# Nanobody edits against a Halieaceae DUF3576 protein

The binder, a nanobody, covered two helical stretches, their adjoining loops and part of a strand on a DUF3576 domain-containing protein from Halieaceae. All structures and binding outcomes here were predicted, with no experimental measurements behind them.

Target sequence, possibly a single domain: MKFRIYALLASLLLTACTGSTVTSVDKHGGNVYALPAAVVDRMLVDAMSAEIPKGELSRGSMNYPSYSGDVMWGAIDTDTITAVARPAVGRKIDGTEVDGFVFEVSRYGTAPASGKPTAKRIHAKLQADAELTGTGAAFVRFK

Starting nanobody: EVQLVESGGGLVQAGGSLRLSCVASGITLSGRIMAWYRQPPGNERDWVATILDDITVYADSVKGRFTVSRDNAKNTLYLQMNSLEPEDTATYYCWDSPSNIWGQGTLVTVSS

Modelled complex:
């Protein structure tokens, strides 16, 4: 076996690591939810737990709510899913600015990226649950 | 099986008060996001309030008038409604976030 073949395979594996993020923020009206941090922290756990057992979740060390867990698709296909509630400023219809959170769900792993649908389902649940509270405001900026 | 049963609705004059109850079975209330919603006649369901343990969040239209509380020993969620207005007339529903289960509702009618 040639060193070039091993180096190429190792390079392909390293370059096959990819990440993606699901978010509803755009420049025209992503949603900021004016909810307490403890409420959004529990929402992250609940949404992640629909896909990843609660006991397998790790809370991040960030100064805002964050949870991570792994999903396996076979012996070597593992995705790390991270859900966060990022602090942001939103604007209500009456023009008032409010503090709140934007939900983002990230996937990182090697090819194939089998965890992309899992990240999308988790984000969709977060958005649906947050929309039920009626606390949504138009995105202005991250804090 | 999660079940939620609301009670305490009825007819009340404007300015009056009512306390609604939501008795839960199949779950314990601790650590769960739960909420009150209302559906005015001929309208969509509106959010009223959310509770997680001791943390409460209210819709602007009810802040200062409505209070959510719970009694873990009775496995019951409460909605205390004060200074009622005719616009508060609705069927009130209790909701459990983790199970996505709704109660069957209790009707509140506020007369002038």
């Amino acid at each position: 076996m040639k060193f070039r073949i091993y180096a190429l395979l190792a390079s392909l594996l390293l370059t096959a690591c990819t990440g993606s993020t699901v978010t509803s923020v755009d420049k025209h009206g992503g949603n900021v939810y004016a909810l307490p941090a403890a409420v959004v922290d529990r929402m992250l756990v609940d949404a992640m737990s629909a896909e990843i057992p609660k006991g397998e979740l790790s809370r991040g060390s960030m100064n805002y709510p964050s949870y991570s867990g792994d999903v396996m698709w076979g012996a070597i296909d593992t995705d790390t899913i991270t859900a966060v509630a990022r602090p942001a400023v939103g604007r209500k219809i009456d023009g008032t600015e409010v503090d709140g959170f934007v939900f983002e769900v990230s996937r990182y792993g090697t090819a194939p990226a089998s965890g992309k649908p899992t990240a999308k389902r988790i984000h969709a649940k977060l958005q649906a649950d947050a929309e039920l509270t009626g606390t949504g405001a138009a995105f202005v900026r991250f804090k | 099986e999660v079940q939620l049963v609301e009670s305490g609705g009825g007819l009340v004059q404007a300015g009056g008060s009512l306390r609604l109850s939501c008795v839960a079975s199949g779950i314990t209330l601790s650590g769960r996001i739960m909420a009150w919603y209302r559906q005015p006649p001929g309208n969509e369901r509106d959010w009223v309030a959310t509770i997680l343990d001791d943390i409460t969040v209210y819709a602007d239209s009810v802040k200062g008038r409505f209070t959510v509380s719970r009694d873990n020993a009775k496995n019951t969620l409460y909605l205390q409604m004060n200074s009622l207005e005719p616009e508060d007339t609705a069927t009130y529903y209790c909701w459990d976030s983790p199970s996505n289960i709704w109660g069957q509702g209790t009707l509140v009618t506020v007369s002038s």

Numbering runs sequentially along each chain and follows no antibody scheme. Each round edited the current lead, the best design up to that point, and was compared with it.

## Round 1: leucine 52 to isoleucine

The binder's Leu52, in CDR2, rested against target Val39 and Arg42. Changing it to isoleucine severely compromised predicted affinity, and the edit was dropped. No reliable binding pose emerged. The two residues are isomers, so branching next to the backbone may have spoiled the fit.

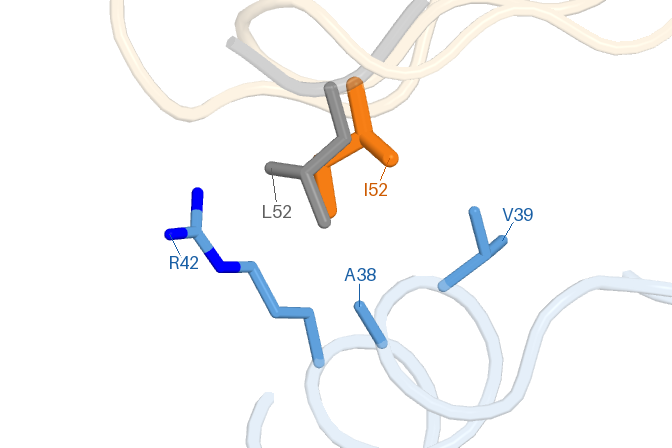
Leucine 52 to isoleucine near target Ala38, Val39 and Arg42, with the old side chain gray, the new one orange and target residues blue. Only one of the repeated predictions is pictured each time, with dashes for its possible hydrogen bonds; the text follows the consensus of the predictions, so the two can differ.

## Round 2: tryptophan 95 to leucine

Trp95, in the binder's CDR3, lay against target Leu132. In terms of predicted binding, leucine was an improvement, and this design became the current lead. Leu95 made no lasting target contact, but binder Pro98 now met target Asp46. Removing the bulky ring may have let the loop settle closer.

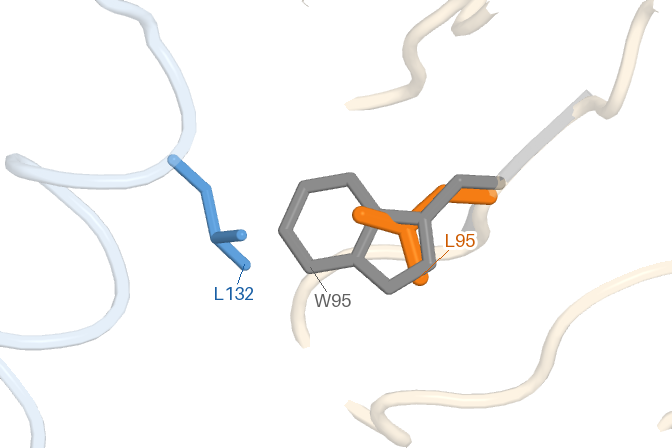
Tryptophan 95 to leucine beside target Leu132.

## Round 3: leucine 52 to alanine

Binder Leu52 still touched target Val39 and Arg42. With alanine there, the binder was expected to fall far short of the current lead, which stayed. The complex could not be modelled with confidence. A methyl group probably left too much of the nonpolar contact unfilled.

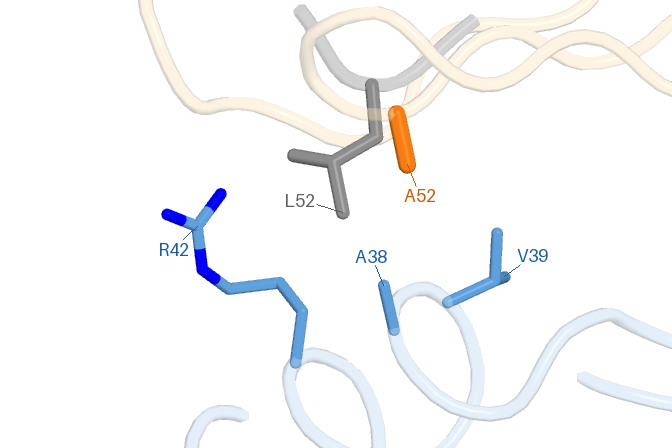
Leucine 52 to alanine near target Ala38, Val39 and Arg42.

## Round 4: leucine 52 to phenylalanine

Phenylalanine replaced the same binder leucine, against target Val39 and Arg42. Computed binding after this edit was sharply reduced, so leucine was retained. There was no dependable pose. The rigid ring, although hydrophobic, may have been too large for the space.

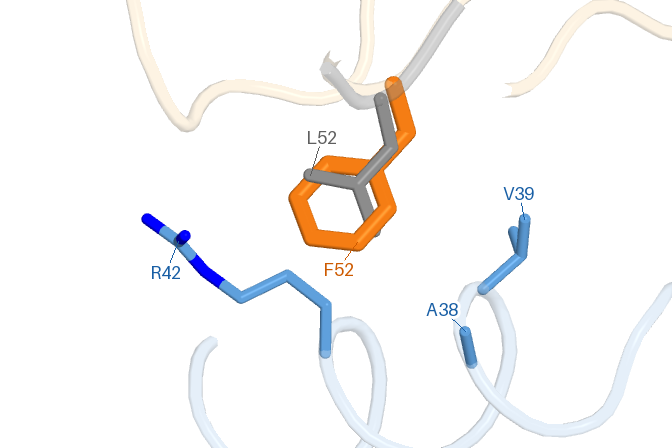
Leucine 52 to phenylalanine near target Ala38, Val39 and Arg42.

## Round 5: isoleucine 33 to histidine

Ile33, in the binder's CDR1, contacted target Arg42 and Met43. Histidine greatly weakened predicted affinity and was discarded. The binder's placement became uncertain. A polar ring was plausibly a poor partner for methionine and the nonpolar stem of arginine.

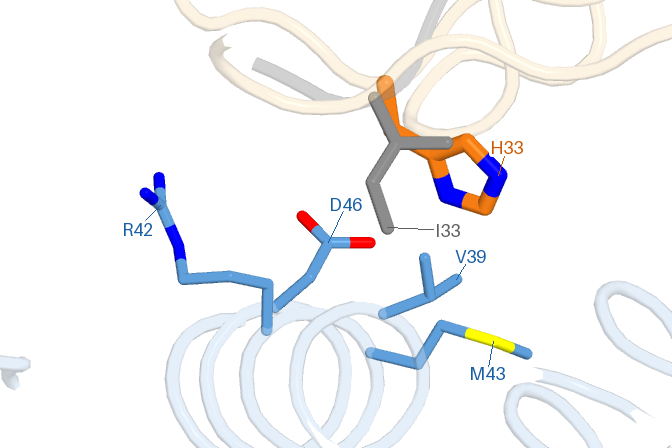
Isoleucine 33 to histidine near target Val39, Arg42, Met43 and Asp46.

## Round 6: isoleucine 33 to phenylalanine and leucine 52 to alanine

Binder Ile33 had touched target Arg42 and Met43, and Leu52 had touched Val39 and Arg42. For predicted binding, the pair was a long step backward from the current lead, and neither edit was kept. No credible pose was found. Alanine 52 had done similar harm alone, so phenylalanine 33 offered no rescue, but its own effect remained unknown.

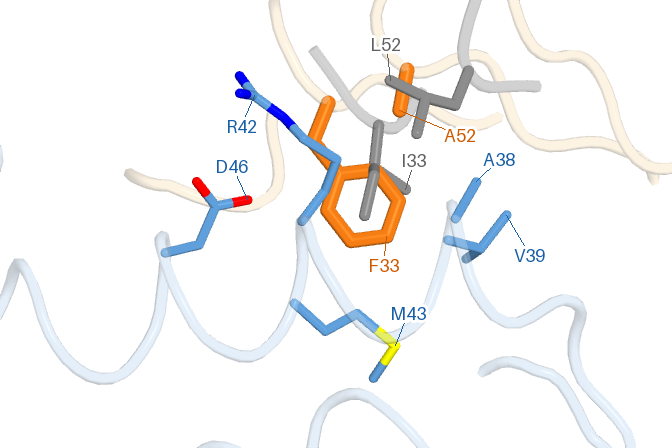
Isoleucine 33 to phenylalanine and leucine 52 to alanine near target Ala38, Val39, Arg42, Met43 and Asp46.

## Round 7: leucine 52 to valine

Valine shortened the binder side chain that met target Val39 and Arg42. With it included, the design was predicted to trail the current lead badly and was set aside. Its pose was unreliable. Valine branches early, like isoleucine, and probably lacked both leucine's shape and its reach.

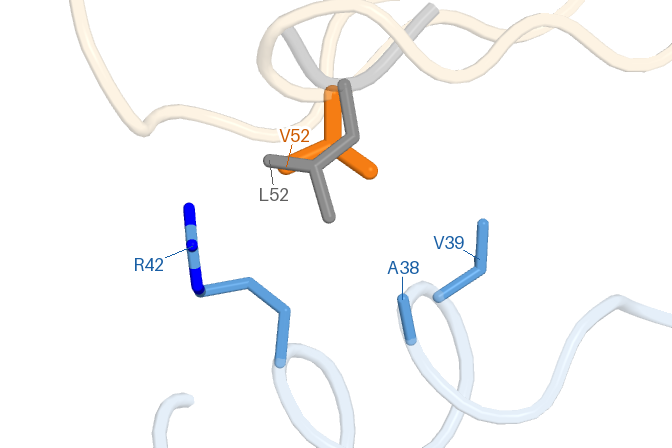
Leucine 52 to valine near target Ala38, Val39 and Arg42.

## Round 8: leucine 52 to tyrosine and serine 97 to arginine

Binder Leu52 sat against target Val39 and Arg42, while Ser97 in CDR3 only grazed target Lys125 and Asp129. Modelled binding after both edits was much reduced, and the current lead stood. No trustworthy pose resulted. The earlier phenylalanine result made tyrosine a likely culprit, though the two edits were not separated.

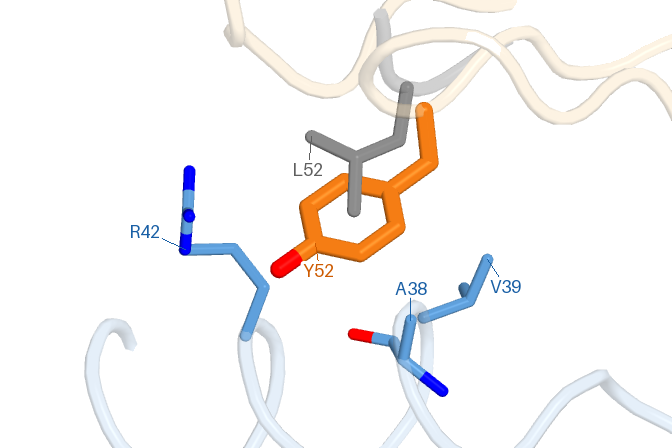
Leucine 52 to tyrosine, laid onto the earlier design's pose, near target Ala38, Val39 and Arg42.

## Round 9: serine 97 to asparagine and asparagine 100 to serine

In the binder's CDR3, Ser97 lightly touched target Lys125 and Asp129, and Asn100 had no consistent contact. Together the edits boosted predicted affinity, and both entered the current lead.

Asn97 lay against Asp129 and hydrogen-bonded to its backbone, while Ser100 brushed Asp129 and Leu132. Binder Leu95 now reached Leu132, and framework Trp47 gained a hydrogen bond to the target's Thr133 backbone and a contact with Gly134. Asparagine's longer polar side chain may have anchored the loop, but neither edit could be credited alone.

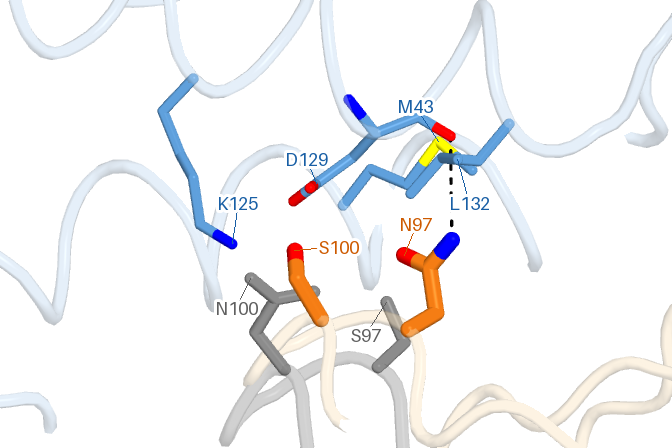
Serine 97 to asparagine and asparagine 100 to serine near target Met43, Lys125, Asp129 and Leu132.

## Round 10: leucine 52 to aspartate

Aspartate put a negative charge where binder Leu52 met target Val39 and Arg42. In predicted binding, this was a major step back from the current lead, and it was not adopted. No convincing pose formed. Any attraction to Arg42 apparently could not offset losing the nonpolar contact.

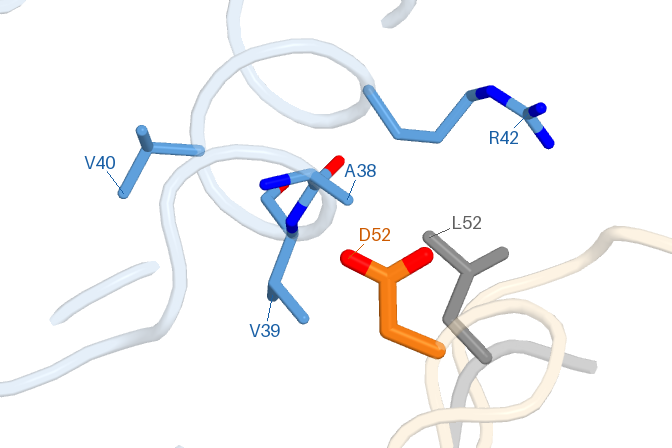
Leucine 52 to aspartate, laid onto the earlier design's pose, near target Ala38, Val39, Val40 and Arg42.

## Round 11: leucine 95 to isoleucine

Binder Leu95 rested on target Leu132. With isoleucine there, the design was expected to outbind the current lead, and it took over. Ile95 only skimmed Leu132, so the contacts did not explain the gain.

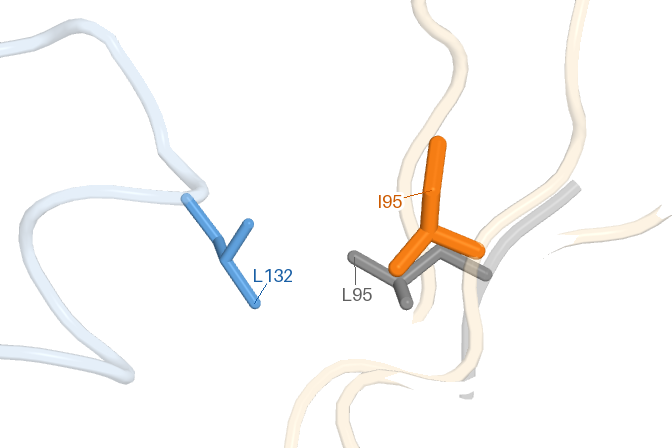
Leucine 95 to isoleucine beside target Leu132.

## Round 12: isoleucine 95 to tyrosine

Binder Ile95 had only a light contact with target Leu132. Predicted binding after the change to tyrosine was greatly reduced, so isoleucine stayed.

Tyr95 pressed against Leu132, and binder Ser100 gained a hydrogen bond to target Lys125. However, binder Trp47 lost its Thr133 hydrogen bond and Gly134 contact, and Asn97 lost its bond to the Asp129 backbone. Like the original tryptophan, the large ring may have held its neighbors away from the target.

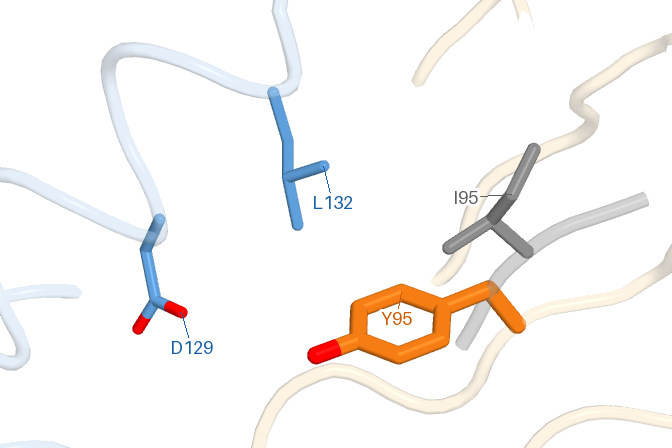
Isoleucine 95 to tyrosine near target Asp129 and Leu132.

## Round 13: glycine 31 to methionine

Gly31, in the binder's CDR1, hydrogen-bonded through its backbone to target Arg42. Methionine left predicted affinity about the same and was not carried forward. Met31 made only glancing contact with Arg42, suggesting that its long side chain added little.

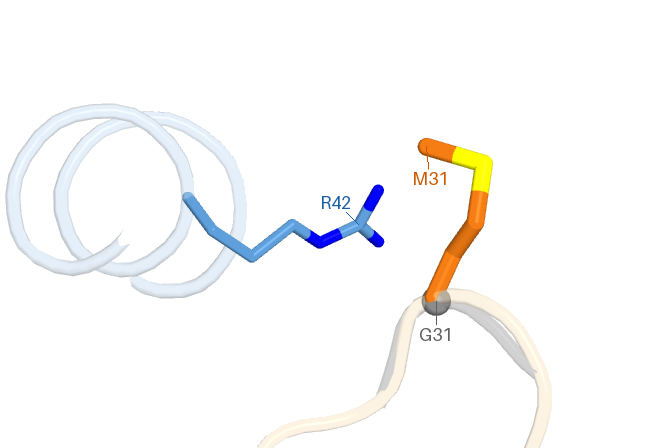
Glycine 31 to methionine beside target Arg42.

## Round 14: asparagine 97 to proline

Binder Asn97 touched target Asp129 and hydrogen-bonded to its backbone. For computed binding, proline was a large step down from the current lead and was rejected.

Pro97 contacted target Leu132 instead. Binder Ile33 gained a contact with Val39, and binder Thr50 a hydrogen bond to the Thr133 backbone. These apparently could not replace the Asp129 bond, which proline has no donor to make.

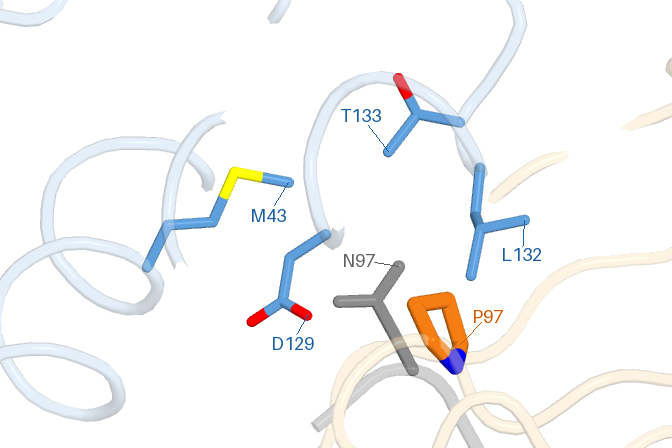
Asparagine 97 to proline near target Met43, Asp129, Leu132 and Thr133.

## Round 15: asparagine 97 to phenylalanine

Phenylalanine replaced the same binder asparagine, with its hydrogen bond to target Asp129. Carrying this edit, the binder was predicted to underperform the current lead by a wide margin, so asparagine remained.

Phe97 spread over target Asp129, Leu132 and Thr133. Its backbone and binder Ser100 both hydrogen-bonded to target Lys125, while binder Pro98 lost its backbone bond to that lysine. As with proline, nonpolar contact seemed a poor substitute for the bond to Asp129.

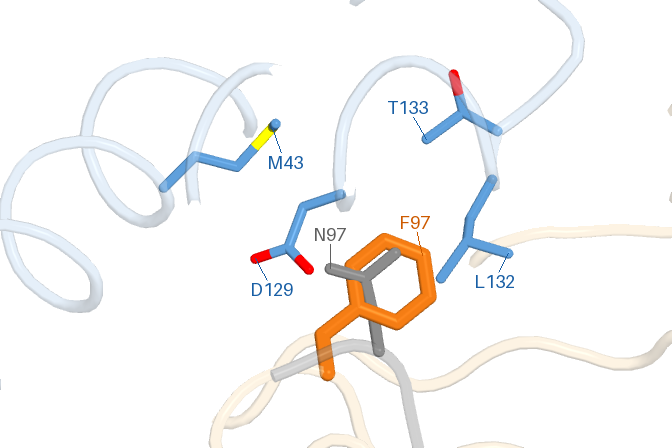
Asparagine 97 to phenylalanine near target Met43, Asp129, Leu132 and Thr133.

## The final design

The best design came from round 11. It differed from the start by tryptophan 95 to isoleucine, serine 97 to asparagine and asparagine 100 to serine. It was predicted to bind far better than the start, with a confidently modelled interface.

Final nanobody: EVQLVESGGGLVQAGGSLRLSCVASGITLSGRIMAWYRQPPGNERDWVATILDDITVYADSVKGRFTVSRDNAKNTLYLQMNSLEPEDTATYYCIDNPSSIWGQGTLVTVSS

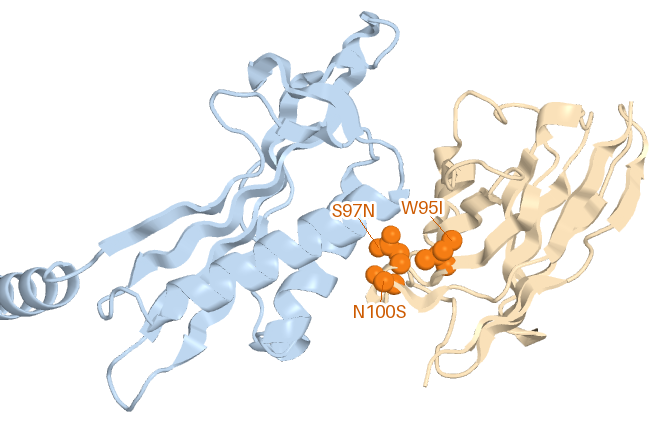
The final complex, with the target pale blue, the binder pale orange and the side chains that differ from the start as orange spheres.

## What this target wants from a binder

At target Val39, Arg42 and Met43, the predictions favored the binder's original aliphatic residues. Position 52 wanted leucine specifically, as smaller, aromatic, charged and even isomeric replacements all fared far worse. Isoleucine was preferred to histidine at 33, while 31 tolerated methionine.

Near target Asp129 and Leu132, the predictions favored an aliphatic residue at binder position 95, with isoleucine ahead of leucine. They also favored asparagine at 97, bonded to the Asp129 backbone and tested alongside serine 100. Large rings at 95, and proline or phenylalanine at 97, were best avoided even when they added contacts.

Several unedited binder residues completed the modelled interface. Tyr37 hydrogen-bonded to the backbone of target Glu131 and Leu132, Trp47 covered Thr133 through Thr135, and Ile55 and Val57 met Pro36. Asp60 formed a salt bridge with Lys92, and Pro98 contacted Asp46 and Lys125. Their tolerance for change was untested.